A tyrosine stands out on the target, POP5 from a Dothideomycetes fungus. It sits on a strand beside a long helix, where small and hydrophobic side chains are interspersed with arginines. Strand and helix form the core of the site covered by a 65-residue minibinder, made of two helices.

Target: MVRLKHRYLLVNILYPSNGSVLVHAQDEEVNNFLRIHAPSPPKFDERSLVMLIRNSVSEMFGDYGVGKVSGSLKVVYFSAATSSAIIRVSREHVRLVWAALTFVTHLPKAFGTPCVIHVVRNSGTIRLAESEAIKRARDLVRRARASNQRDGLEQVLKNAVQAEERESATMSVDEELTSGDE

Starting binder: SLEEMIEEYEAMIEELEEEMEEIDEMMEEAEDDDDEEAMEELEKKRLKILKAINENYYAILLLLS

That tyrosine is the target's Y77, and the long helix runs from about I126 to N148. Each step mutates the incumbent, the best design so far. The structures are computed, and every effect on binding is a prediction from a calculated score, never a measurement.

## Step 1: Phenylalanine at 55

The binder's E55, on its second helix, hydrogen bonds to the target's S79 and rests against A81. With E55→F, the design scores far below the incumbent. F55 finds no lasting contact, the binder shifts, and its K51 loses touch with S79. A phenyl ring cannot replace the hydrogen bond, which probably helps position the helix.

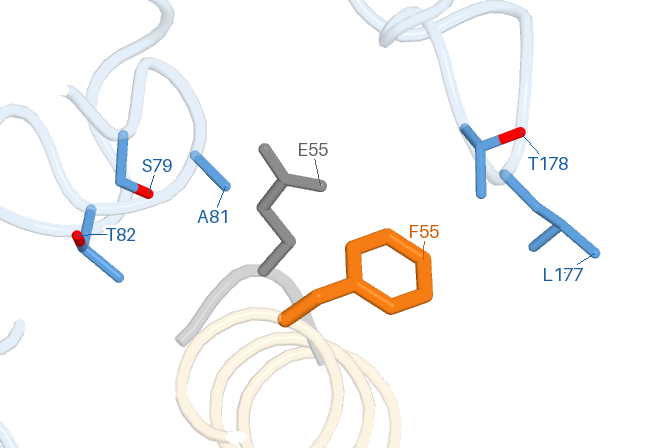
E55→F near target S79, A81 and T82, with the old side chain gray, the new one orange and target residues blue. Throughout, dashed lines are the polar contacts of just the one model drawn; the text goes by what most predictions agree on, which may be fewer bonds.

## Step 2: Positions 6 and 57

I6→Y comes paired with Y57→M. On the first helix, I6 only grazes the target's R145, while Y57 lies across A137, R138 and V141 and hydrogen bonds to R138.

The pair scores below the incumbent. Y6 gains packing and a hydrogen bond with R145, but binder E10 loses its salt bridge there. M57 keeps only its packing against A137 and R138, and binder I53 leaves I134. Losing the ring and hydroxyl at 57 is a plausible cost, though either mutation could be responsible.

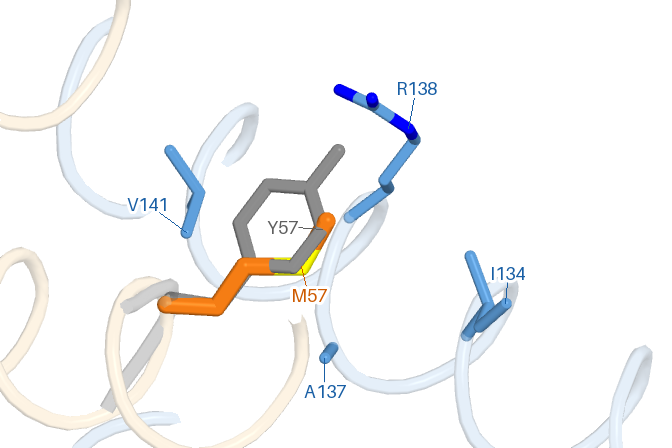
Y57→M beside target A137, R138 and V141.

## Step 3: Leucine at 3

E3→L removes a glutamate that forms a salt bridge with the target's R145. The result scores about level with the incumbent. L3 makes no regular contact, so this bridge seems dispensable, perhaps because binder E10 pairs with the same arginine.

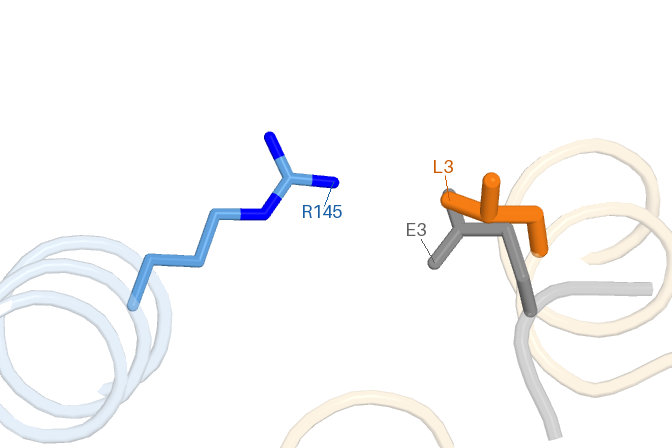
E3→L and target R145.

## Step 4: Positions 51 and 65

K51→I replaces a lysine lying against the target's Y77 and S79. S65→Q changes the binder's terminal residue, which brushes V23, H24, A25 and L34.

Together they score below the incumbent. I51 reaches Y77 but not S79, Q65 has no persistent partner, and the binder moves, with E55 losing both S79 and A81. The long lysine may suit this edge of the strand better than a branched side chain, but its effect cannot be separated from that of Q65.

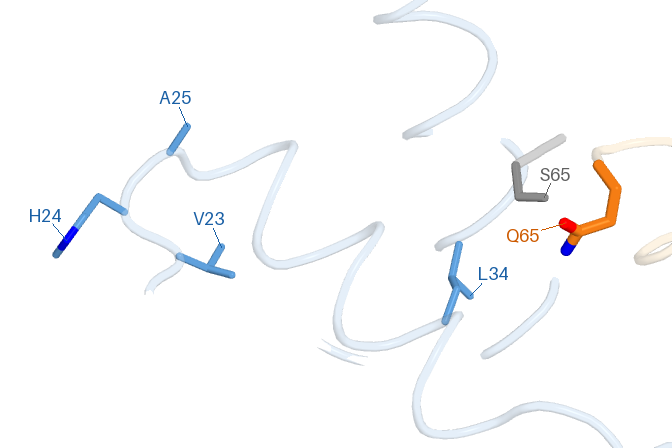
S65→Q near target V23, H24, A25 and L34.

## Step 5: Positions 60 and 61

I60→K and L61→E put charges in place of two hydrophobic residues. I60 touches the target's V141, and L61 nestles among F33, L140 and V141.

This design scores far below the incumbent. K60 still meets V141 but approaches the positive R145, while E61 lies against L140, V141 and A144. The binder's E3 and D24 also lose their salt bridges. Charge repulsion and a carboxylate on a greasy surface are both likely penalties.

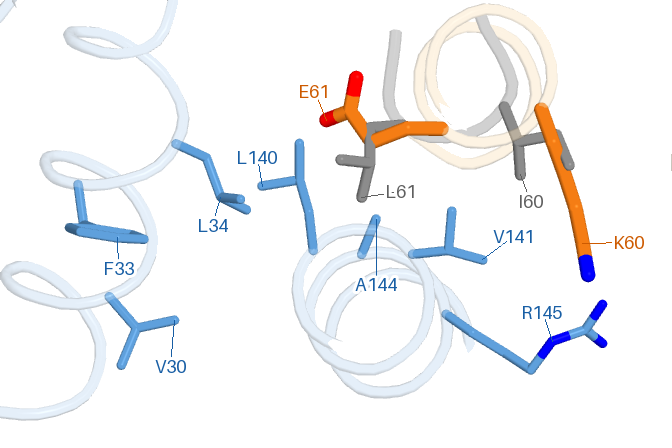
I60→K and L61→E among target F33, L140, V141 and R145.

## Step 6: Positions 37 and 41

E37→D and E41→R alter two second-helix glutamates that have no regular contact with the target. The design scores roughly even with the incumbent. Neither new residue engages the target, which probably explains why even a charge reversal goes unnoticed.

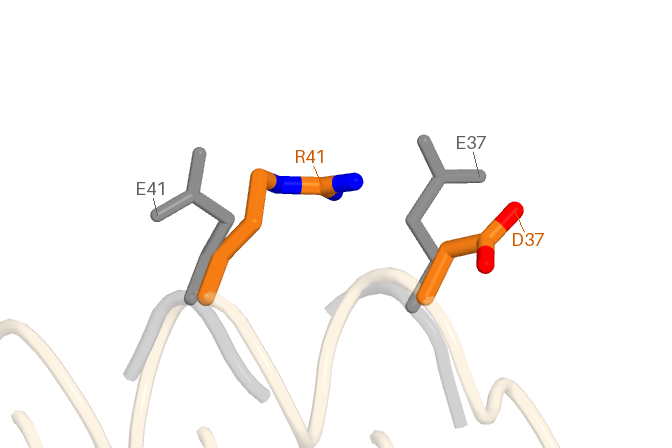
E37→D and E41→R, with no target residue near enough to draw.

## Step 7: Positions 17 and 62

E17→R reverses a charge paired with the target's R138, and L62→Y enlarges a leucine resting on L34. The combination scores on a par with the incumbent. R17 now sits near the like-charged R138, Y62 skims H37, and binder L61 picks up H37 as well. Both positions may be tolerant, or their effects may cancel.

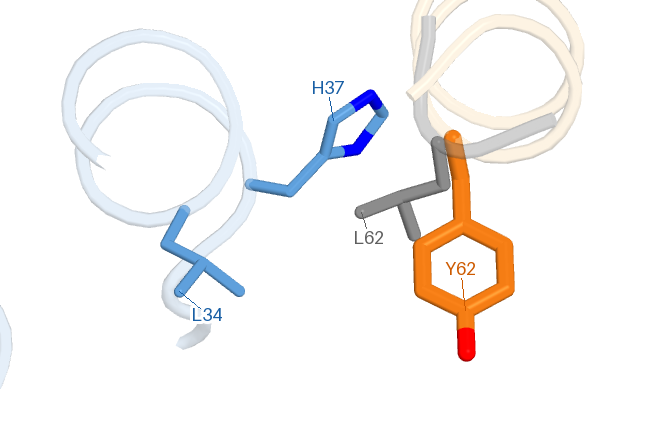
L62→Y beside target L34 and H37.

## Step 8: Serine at 55

E55→S puts a small polar side chain in place of the glutamate that reaches the target's S79 and A81. It scores far below the incumbent. S55 holds neither contact, and binder Y58 loses its hydrogen bond to the backbone of H37. Serine can hydrogen bond but is presumably too short here. Taken with phenylalanine, this suggests the position needs both reach and a polar tip.

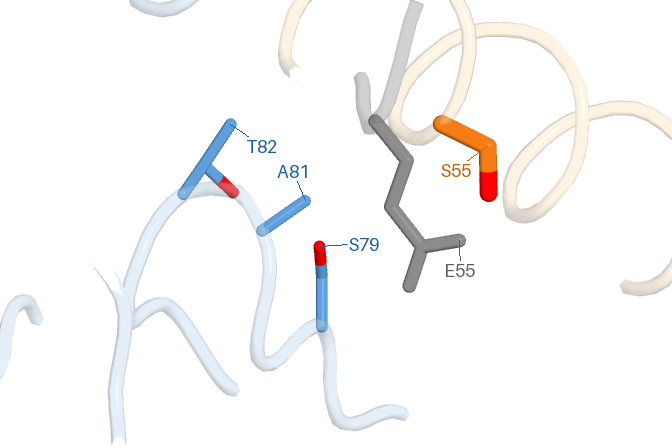
E55→S near target S79, A81 and T82.

## Step 9: Threonine at 17

E17→T changes only the glutamate that bridges to the target's R138. The design scores much the same as the incumbent. T17 has no stable contact, so this bridge also appears to add little, in line with step 7. Exposed charge pairs often gain little over being surrounded by water.

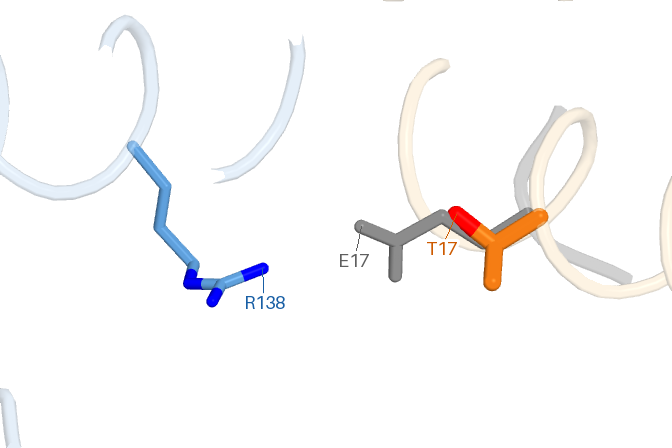
E17→T and target R138.

## Step 10: Positions 55 and 61

E55→F returns, now with L61→K. The glutamate contacts the target's S79 and A81, and the leucine F33, L140 and V141.

The outcome is a design scoring far below the incumbent. In a shifted pose, F55 just brushes A81, while K61 lies against L34 and L140 and hydrogen bonds to the backbone of L34 and H37. Binder Y58 loses its own bond to H37. Since E55→F alone causes a large drop, we learn only that lysine does not rescue it.

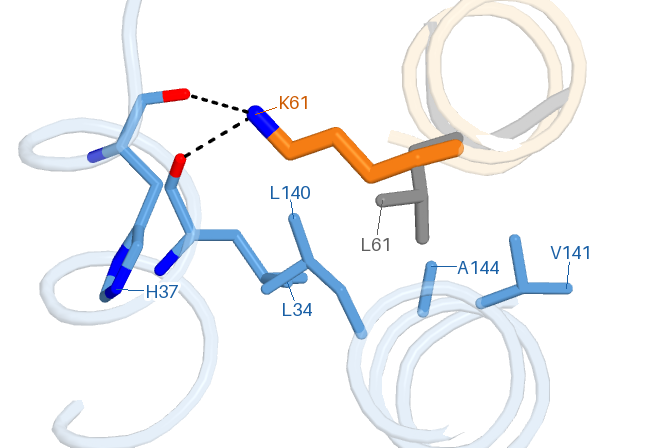
L61→K near target L34, H37 and L140, with the old binder overlaid on the new pose.

## Step 11: Valine at 54

N54→V replaces an asparagine that sits loosely among the target's Y77, T82, A133, I134 and A137. This one scores above the incumbent and takes its place.

V54 settles against T82, A133 and I134. A polar amide is costly to bury without hydrogen bond partners, so valine probably suits this largely nonpolar hollow better. Binder Y58 loses contact with F33, as it does in several earlier steps with differing outcomes, suggesting that this contact is not decisive.

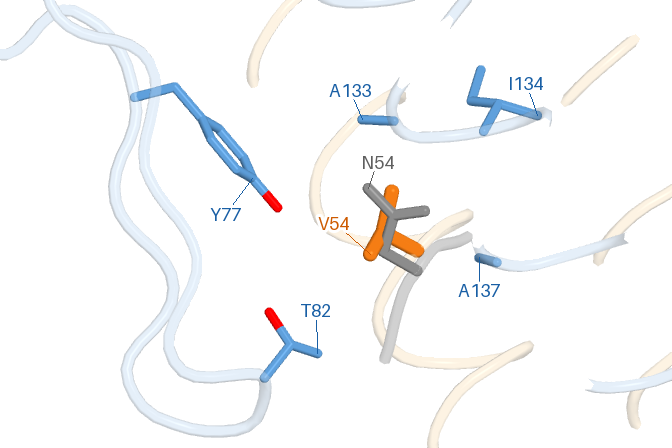
N54→V among target Y77, T82, A133, I134 and A137.

## Step 12: Tyrosine at 62

L62→Y is now tried alone, on an incumbent carrying V54, in which L62 leans on the target's H37. It scores about even with that design. Y62 leans on H37 too, and the larger ring apparently adds nothing useful.

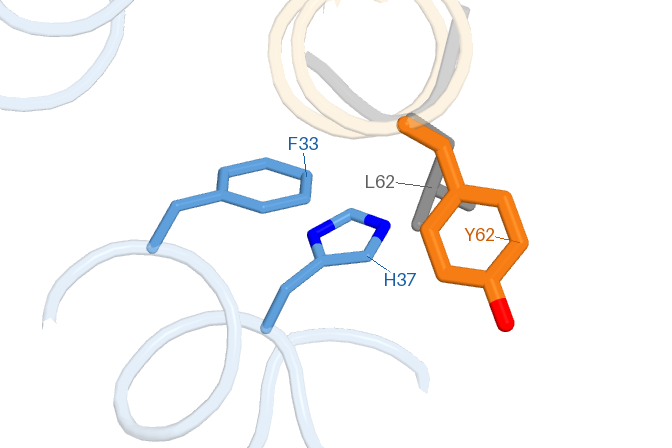
L62→Y beside target F33 and H37.

## Step 13: Positions 47 and 50

L47→S and L50→R replace leucines one helical turn apart. L47 is now only lightly in touch with the target's V76, Y77, I126 and E130, while L50 presses on Y77, E130 and I134.

The double mutant scores far below the incumbent. S47 loses its hold on the target. R50 stays against I134 and forms a salt bridge with E130, but leaves Y77. The new bridge apparently cannot make up for the lost hydrophobic cover, although each leucine's share is unknown.

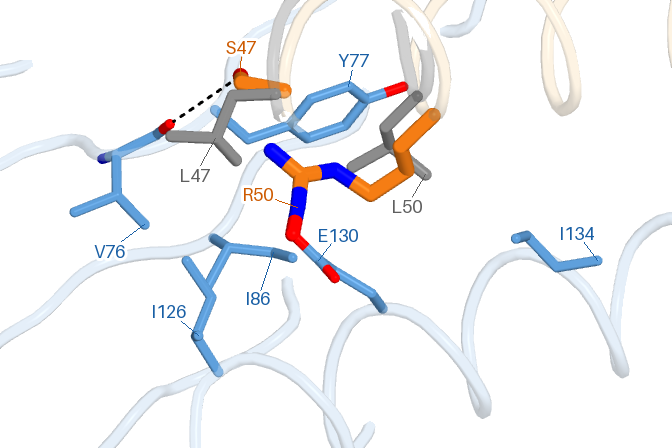
L47→S and L50→R near target Y77, I126, E130 and I134.

## Step 14: Proline at 58

Y58→P swaps out a tyrosine that currently lies against the target's I36 and T82. The mutant scores far below the incumbent. P58 touches F33 instead, and binder V54 loses A133, despite added contacts from E55 and L62. Proline removes a large ring and cannot donate the backbone hydrogen bond a helix needs, so lost packing and helix strain may both contribute.

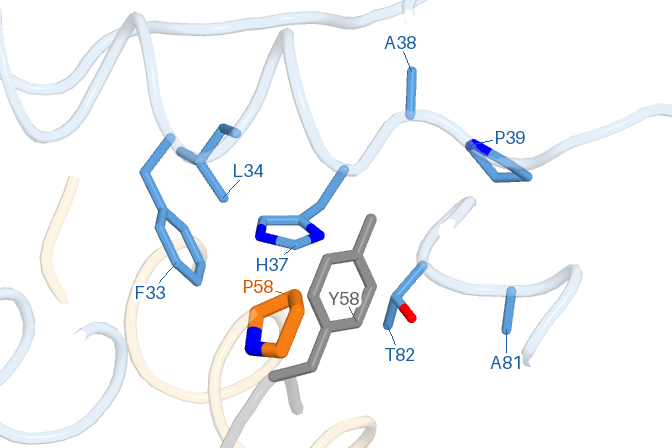
Y58→P near target F33, L34, H37 and T82.

## Step 15: Glutamine at 62

L62→Q makes the residue against the target's H37 polar. Here the design scores close to the incumbent, even though Q62 keeps no consistent contact. With leucine, tyrosine and glutamine faring alike, position 62 looks peripheral.

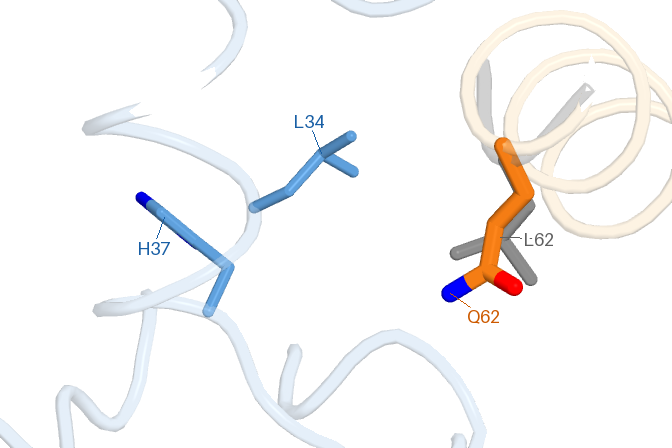
L62→Q beside target L34 and H37.

## Step 16: Positions 43 and 61

E43→Q neutralizes a glutamate with no lasting target contact, and L61→A trims the leucine against the target's F33, L140 and V141. The pair scores above the incumbent, and both mutations carry forward.

Q43 lies against I126 and hydrogen bonds to E130, while A61 retains L140 and V141. Binder L47 now sits firmly on Y77 and I126, and L62 meets L34, though I53 leaves I134. An amide can donate a hydrogen bond to E130 where a carboxylate would be repelled, and alanine may let the helix seat more comfortably. Neither is tested alone, so the gain belongs to the pair.

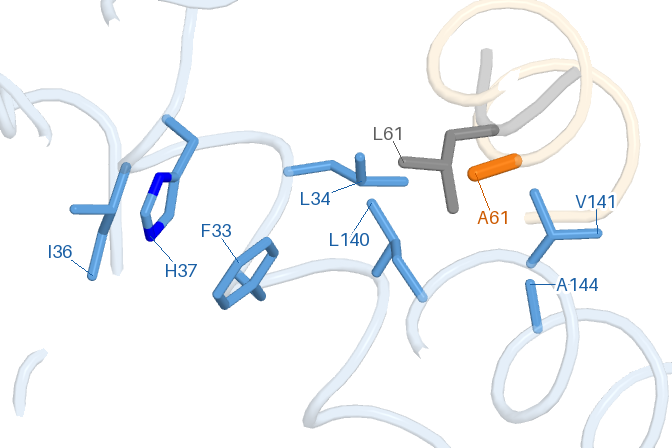
L61→A among target F33, L34, L140 and V141.

## Step 17: Leucine at 54

V54→L enlarges the valine, which at this point contacts the target's A133 and I134. The variant scores about the same as the incumbent, so valine stays. L54 keeps both contacts and also reaches Y77. Nonpolar character seems to matter more here than the difference in size.

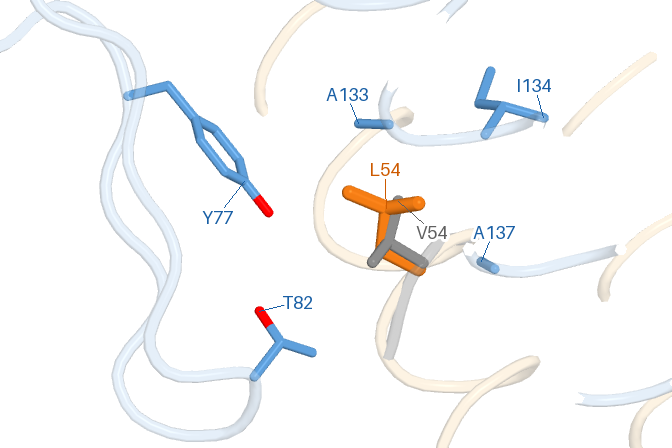
V54→L among target Y77, A133 and I134.

## Step 18: Tyrosine at 20

M20→Y changes a first-helix methionine that touched the target's I134 in the starting design but has no dependable contact in the incumbent. The tyrosine version scores above the incumbent and is kept.

Y20 packs against R127 and I134 and hydrogen bonds to E130. Tyrosine likely suits this mixed surface because its ring covers the nonpolar parts while its hydroxyl meets the carboxylate.

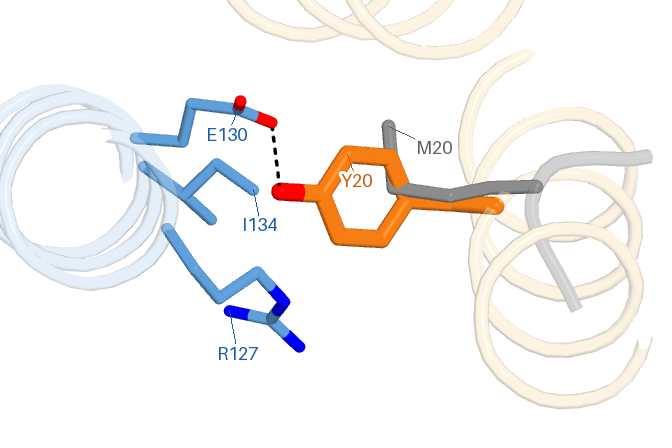
M20→Y beside target R127, E130 and I134.

## What this target wants

The best design carries M20→Y, E43→Q, N54→V and L61→A. It scores far above the start, and its interface is predicted with confidence.

Final binder: SLEEMIEEYEAMIEELEEEYEEIDEMMEEAEDDDDEEAMEELQKKRLKILKAIVENYYAIALLLS

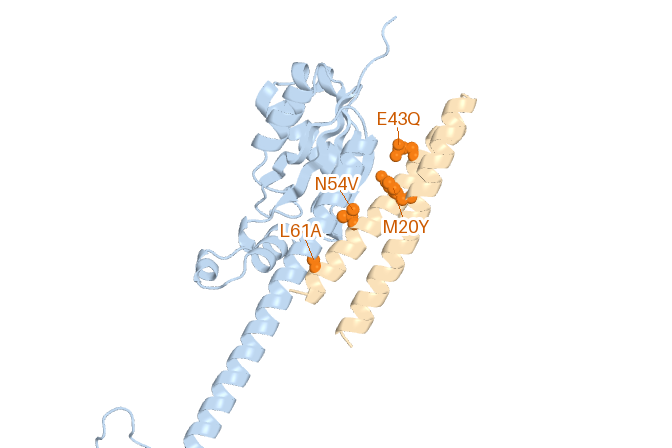
The final complex, with the target pale blue, the binder pale orange and side chains that differ from the start as orange spheres.

The predictions favor a hydrophobic stripe along the binder's second helix: leucines at 47 and 50 over the target's Y77, and valine or leucine at 54 near A133. Further along, they favor keeping the tyrosines at 57 and 58 and nonpolar residues at 60 and 61, where alanine suffices in the company of Q43. Of these positions, only 54 and 58 are tested singly.

Among polar contacts, the strongest evidence is for binder E55 reaching the target's S79. The target's E130 is well served by neutral hydrogen bond donors, tyrosine at 20 and probably glutamine at 43. Binder positions 3, 17, 37, 41 and 62 tolerate the changes tried.

The predictions argue against a short or purely hydrophobic residue at 55, proline at 58, charges at 60 and 61 together, and trading the leucines at 47 and 50 for polar residues, even when that creates a salt bridge.